# Side-chain substitutions in a minibinder for a CopG family protein

The starting design was a 69-residue minibinder modelled against a CopG family ribbon-helix-helix protein from Pseudoclavibacter.

Target sequence: MSTPATSREAAHVLLDAVSVTEVSPDAAALAYERLVEVGAFVVQVEQGQGLDSDGDPDAEPPADGGPNQVKVNIELSNLLHANYMTLDWLIEELAHARDTTRDDIIIALREHLDSVAAK

Starting design: SIADRYRVRVDVDPDRGTLNILLTPERVDEETYDFARRAARATVASFIATGGFDAEPIRRHSLREIAKL

Predicted complex (target, then binder):
């Protein structure tokens, strides 16, 4: 898989969304759709554990894993990596710009996120 | 709520970058798959909103958002 290229495209989608968020109420919804298109995350929907008709002629299914179960698996590795790459670069550049350390920037960012979540 | 009908569970593994949503409906139909897609969207949004690294905040936030569906 071309994880670095996919992660780079995902980071660009996020940056595009940020650049228009203040003037477009639909920016978040469009970002989600574009993230799906570039493969930033993968959603797989499967019905029933081991009840695909192809591969289970006589095995007894678990009582709680019958055909009445739907599993959604979401792979977020590319999105996580995109976020990590972007944060890593921004934190380093901001630390240099403020003549301080990465740790100081990280602390400030955590406090900011906590204050936004509290609102 | 509709989430109660599906007995929703959310399992989070941030180290592997995976989220799993398990639905246990009375029967699987088109409405089940529609809900599954909506639950996936809510869960991805929760992953982004919580920073994506601590499993319990992601799980808790996801369940609350799914319950609103």
């Amino acid at each position: 898989m071309s994880t670095p290229a996919t992660s780079r495209e995902a980071a660009h989608v996020l940056l595009d969304a940020v650049s228009v968020t203040e003037v477009s109420p639909d920016a978040a919804a469009l970002a989600y759709e574009r993230l799906v298109e570039v493969g930033a995350f993968v959603v797989q929907v499967e019905q029933g554990q081991g009840l695909d008709s192809d591969g289970d002629p006589d095995a007894e299914p678990p009582a709680d894993g019958g055909p009445n179960q739907v599993k959604v698996n979401i792979e977020l590795s590319n999105l996580l990596h995109a976020n990590y790459m972007t944060l890593d670069w921004l934190i380093e550049e901001l630390a240099h710009a403020r003549d301080t350390t990465r740790d100081d920037i990280i602390i400030a960012l955590r406090e900011h996120l906590d204050s936004v979540a509290a609102k | 709520s509709i989430a109660d009908r599906y007995r929703v569970r959310v399992d989070v593994d941030p180290d592997r970058g995976t989220l799993n949503i398990l639905l246990t409906p009375e029967r699987v139909d088109e409405e089940t798959y529609d809900f599954a897609r909506r639950a996936a969207r809510a869960t991805v949004a929760s992953f982004i909103a919580t920073g994506g690294f601590d499993a319990e905040p992601i799980r808790r936030h996801s369940l609350r958002e799914i319950a609103k569906l």

The binder's second strand ran alongside a target strand, with backbone hydrogen bonds to target Val70, Val72, Ile74 and Leu76. Its first helix covered the neighbouring, mostly hydrophobic surface, where binder Val44 met target Tyr32, Phe41 and Ile74, and binder Arg41 formed a salt bridge with target Glu33.

All structures and outcomes here are predictions, with no binding measurements behind them. Each design was built from, and compared with, the best one so far, called the template.

## Leu23Ile + Ala45Ile

Together, Leu23Ile + Ala45Ile were predicted to be very helpful. On the binder's first helix, Ala45 had made no steady contact, whereas isoleucine reached target Ala28, Ala29 and Tyr32. On the strand, position 23 kept its backbone hydrogen bond to target Val70 but lost its packing there. Added hydrophobic burial at 45 is a plausible explanation, though neither substitution was tested alone. This design became the template.

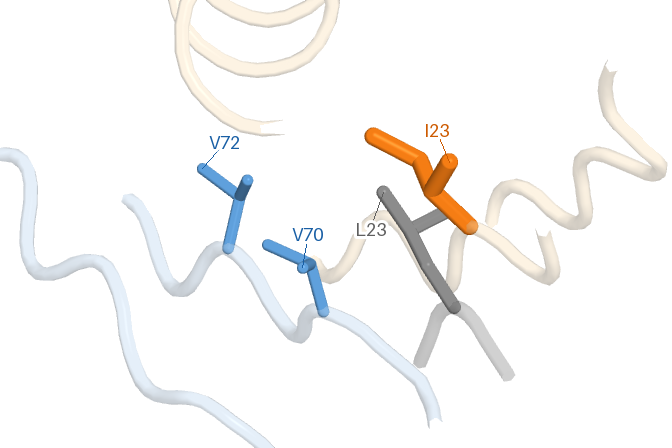
Leu23Ile beside target Val70 and Val72, with the old side chain in gray, the new one in orange and target residues in blue. Dashes in these pictures mark polar contacts in a single prediction; the discussion ignores those that don't recur across predictions.

## Val28His

Val28His was predicted to be harmless, but no improvement. Valine in this binder loop had nestled against target Gln47, Asn68 and Val70, while histidine only grazed Asn68. The contacts did not explain why that loss was tolerated. The template stayed.

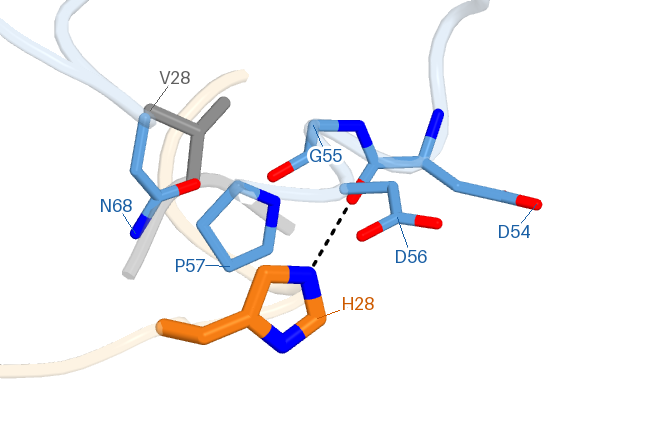
Val28His near target Asp54, Asp56, Pro57 and Asn68, with the old binder laid onto the new pose.

## Ile21Val + Ala49Met

With Ile21Val + Ala49Met, the design was about as likely to bind, by the model. The shorter strand residue kept its backbone bond to target Val72 but stopped packing against it, while methionine on the helix firmed up a marginal contact with target Ala28. The effects may have cancelled, or both may have been small. Neither substitution was kept.

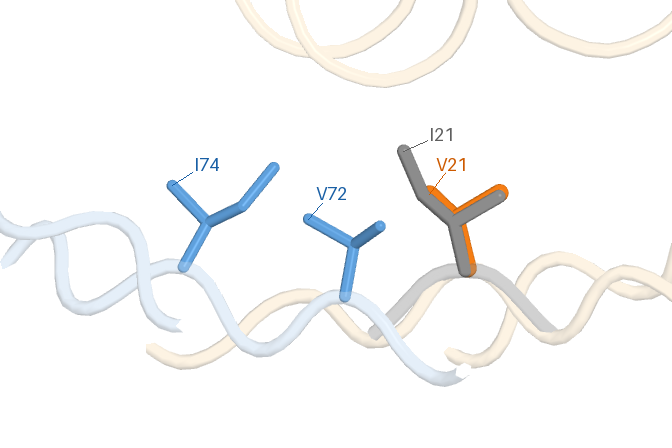
Ile21Val beside target Val72 and Ile74.

## Arg41Phe

Arg41Phe made binding far less likely, by the model, and was dropped. The ring still lay against target Tyr32 but could not replace arginine's salt bridge to target Glu33. Further along the binder helix, Ile45 lost contact with target Ala29 and Tyr32, and Ile48 with target Ala28, although binder Thr43 regained target Ile74. The charge pair may have helped seat the helix.

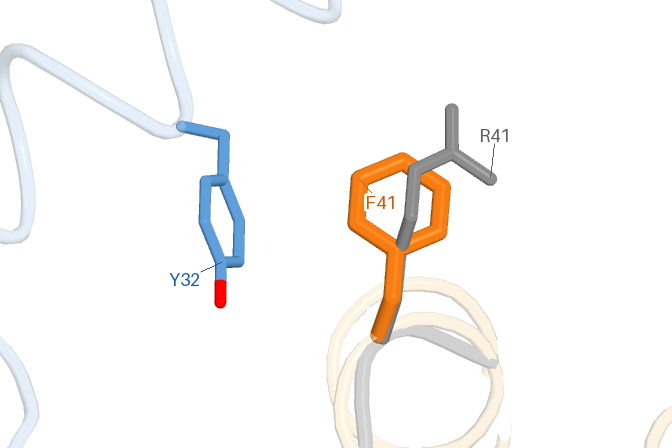
Arg41Phe beside target Tyr32, with the old binder laid onto the new pose.

## Ile21Tyr + Arg60Leu

The prediction for Ile21Tyr + Arg60Leu was neutral, so the template stood. Tyrosine preserved both the backbone bond and the packing with target Val72, and position 60, on the binder's second helix, had no steady target contact either way. Nearby, binder Ala40 picked up target Val43, and target Ile74 exchanged binder Val44 for Thr43, suggesting room to adjust around a larger side chain.

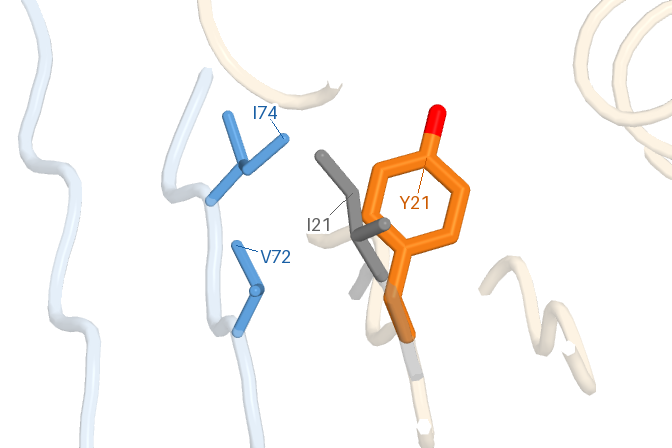
Ile21Tyr next to target Val72 and Ile74.

## Thr43Ala

Thr43Ala was predicted to be helpful and entered the template. This threonine on the binder's first helix had no steady target contact, and alanine only brushed target Ile74, so the contacts explained little. Alanine favors helices more than threonine does, which may have steadied this segment.

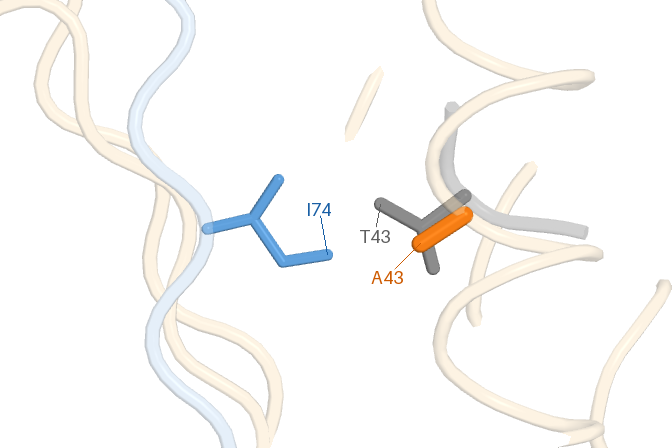
Thr43Ala near target Ile74.

## Ile45His

By the model, Ile45His left the design far less likely to bind. Isoleucine had covered target Ala28, Ala29 and Tyr32, but histidine held none of them. One helical turn away, binder Ile48 also lost target Ala28, Ala31 and Leu35. A polar ring probably suited this hydrophobic patch poorly, and isoleucine stayed.

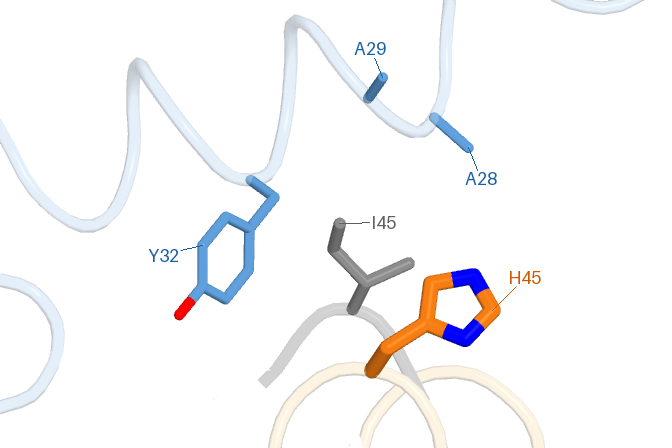
Ile45His with target Ala28, Ala29 and Tyr32.

## Leu19Asp + Phe53Tyr

The pair Leu19Asp + Phe53Tyr was predicted to be harmful and was not carried forward. Aspartate kept the strand's contacts with target Ile74 and Leu76, but that put a charge against two hydrophobic side chains. At binder loop position 53, tyrosine retained target Leu87 and lost Asn83. Binder Asn20 also lost its hydrogen bond to target Asn73, while binder Gly17 gained a backbone bond to target Ser77. Burying a charge could explain the result, though the two substitutions were not separated.

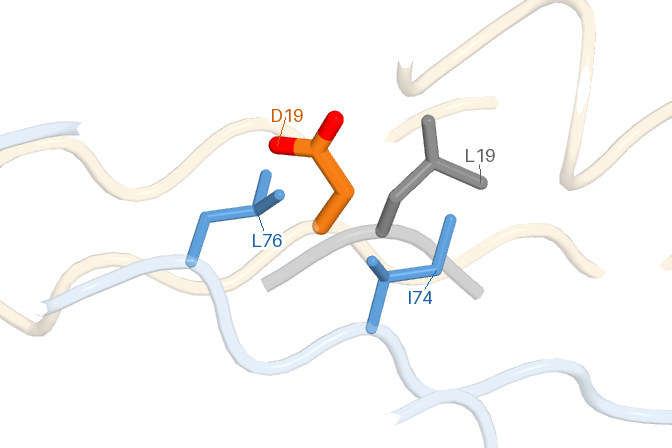
Leu19Asp beside target Ile74 and Leu76.

## Val28Ile

Val28Ile made essentially no predicted difference and was not kept. Like valine, isoleucine rested against target Gln47, Asn68, Gln69 and Val70, as might be expected of such similar branched side chains. Binder Pro25 gained a backbone hydrogen bond to target Asn68, while binder Leu22 lost touch with target Gln69.

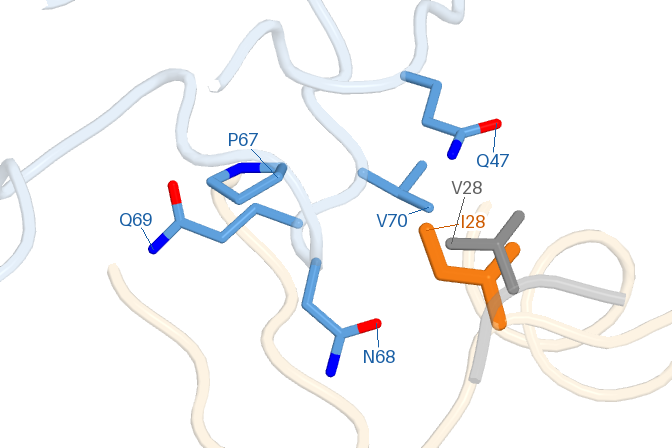
Val28Ile among target Gln47, Asn68, Gln69 and Val70.

## Ala49Leu

The Ala49Leu design was about as likely to bind as the template, by the model. Leucine reached from the helix to target Ala28, which alanine had only skimmed. However, binder Ile45 and Ile48 both lost that residue, and Ile48 also lost target Ala31. The extra bulk seemed merely to redistribute packing, and alanine remained.

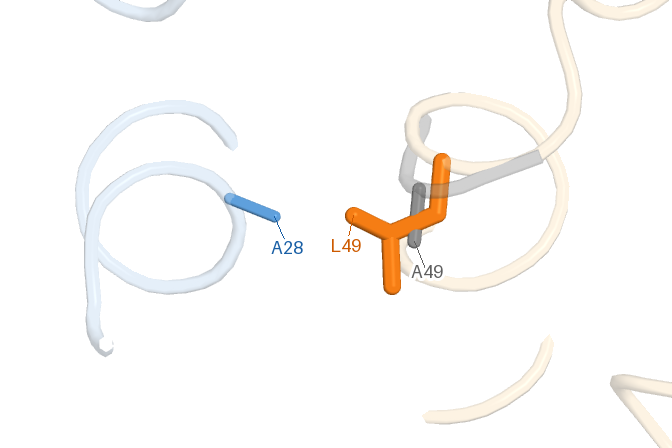
Ala49Leu next to target Ala28.

## Pro14Leu

Pro14Leu made the design more likely to bind, by the model, and was carried forward. Proline in this binder loop had scarcely reached target Leu80, whereas leucine settled against it. The longer side chain probably buried more hydrophobic surface, and removing proline may also have relaxed the loop.

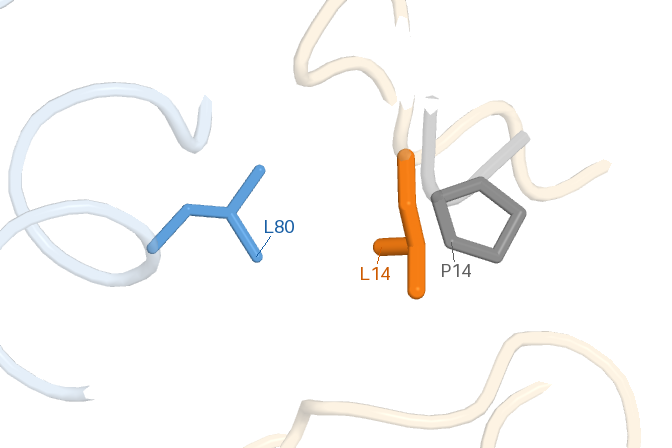
Pro14Leu beside target Leu80.

## Asn20Glu

Asn20Glu was predicted to be harmless, without displacing the template. The strand residue still lay against target Lys71, but traded a hydrogen bond to target Asn73 for a salt bridge with that lysine. One polar interaction was apparently worth about as much as the other.

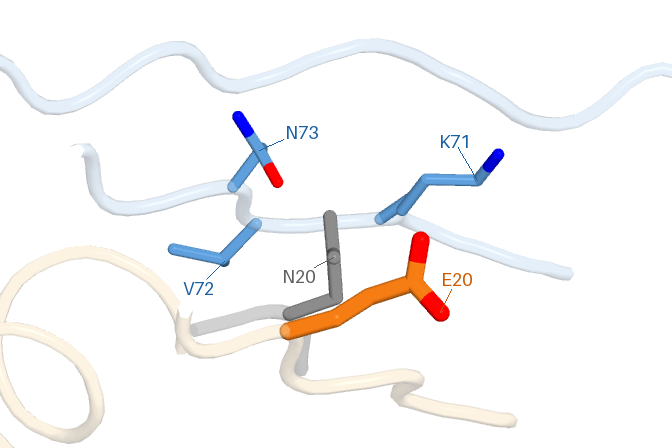
Asn20Glu with target Lys71, Val72 and Asn73.

## Ile48Phe

In the prediction, Ile48Phe was very harmful. From the binder helix, isoleucine had fitted among target Leu14, Ala28, Ala31, Tyr32 and Leu35. Phenylalanine kept only the leucines and added target Leu79. Binder Arg41 also lost its salt bridge, and binder Ile45 its contact with target Ala29. The rigid ring was probably too bulky to let the helix sit closely, and the template kept isoleucine.

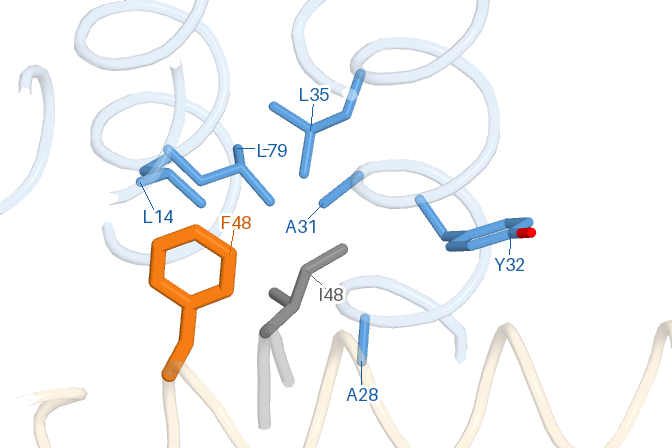
Ile48Phe among target Leu14, Ala28, Ala31, Tyr32, Leu35 and Leu79.

## Ala36Leu

Binding was far less likely with Ala36Leu, by the model, and the substitution was discarded. Alanine on the binder's first helix had lightly touched target Val45, Val70 and Val72. With leucine, the binder could not be placed reliably, leaving no new contacts to interpret. Crowding by the branched side chain is one possible cause.

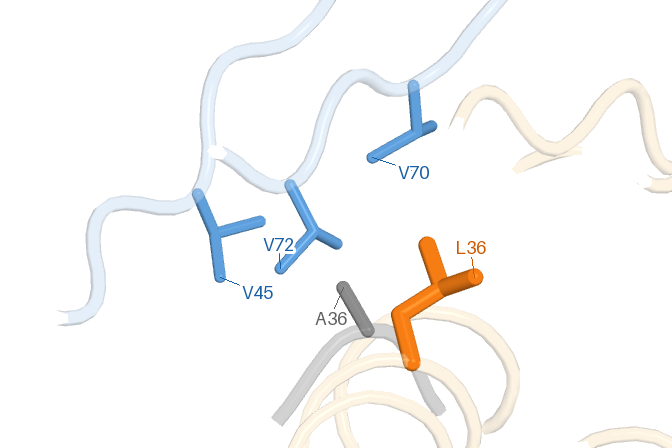
Ala36Leu near target Val45, Val70 and Val72.

## Val28Ala

Val28Ala was predicted to be harmful, so valine stayed. The binder loop gave up its packing with target Gln47, Asn68 and Val70 for a faint touch on Asn68. Binder Tyr33 also lost target Val70, although binder Pro25 gained target Asn68. Histidine had shed similar contacts harmlessly in an earlier template, so lost packing alone seemed an incomplete explanation; the loop may need some bulk here.

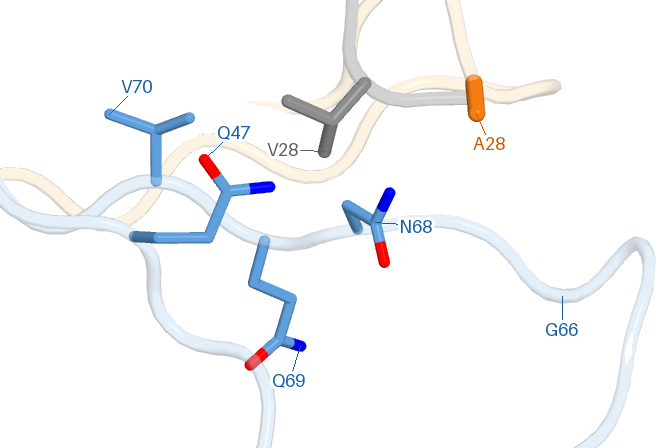
Val28Ala with target Gln47, Asn68, Gln69 and Val70.

## Val44Ile

Val44Ile left predicted binding about the same and was not adopted. Both side chains reached from the helix to target Tyr32, Phe41 and Ile74. This hydrophobic site appeared to accept an extra carbon without rewarding it.

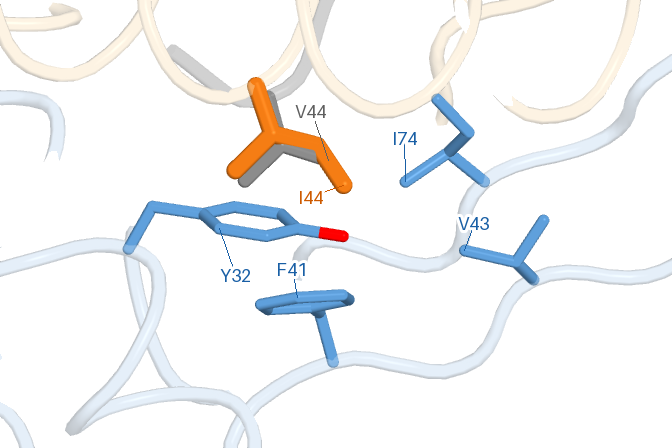
Val44Ile among target Tyr32, Phe41, Val43 and Ile74.

## Ala36Glu

Ala36Glu was predicted to be harmless, and the template was unchanged. Glutamate leaned on target Val70 and Val72, which alanine had only brushed, and binder Pro25 gained target Asn68. In exchange, binder Val28 lost target Gln47 and Val70, and binder Thr24 its packing with target Gln69. Size alone therefore seemed unlikely to explain leucine's result here; glutamate's greater flexibility may have let it fit.

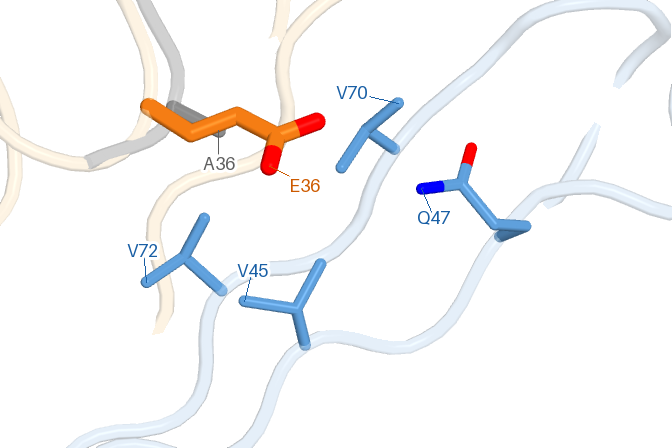
Ala36Glu near target Val45, Gln47, Val70 and Val72.

## The resulting design

The best design overall carried Pro14Leu + Leu23Ile + Thr43Ala + Ala45Ile. By the model, it was far more likely to bind than the start, and its interface was predicted with confidence.

Final sequence: SIADRYRVRVDVDLDRGTLNILITPERVDEETYDFARRAARAAVISFIATGGFDAEPIRRHSLREIAKL

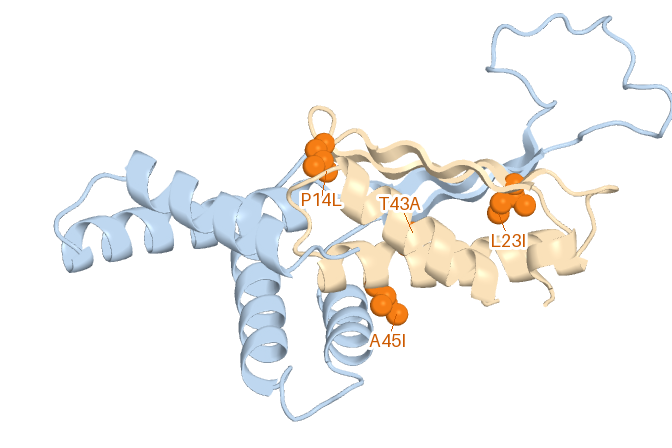
The final complex, with the target in pale blue, the binder in pale orange and side chains that differ from the start as orange spheres.

## What this target wants from a binder

The predictions favor a strand paired with the target backbone from Val70 to Leu76, beside a closely fitted hydrophobic helix. On that binder helix, they favor isoleucine at 45 and 48, valine or isoleucine at 44, alanine at 43, and arginine at 41 to pair with target Glu33. In the binder's loops, they favor leucine at 14 against target Leu80, and something larger than alanine at 28. Binder positions 20, 21 and 49 tolerated the alternatives tried.

The predictions argue against phenylalanine at binder positions 41 or 48, histidine at 45 and leucine at 36. Less certainly, since it was only changed as part of a pair, they also favor keeping binder position 19 hydrophobic where it faces target Ile74.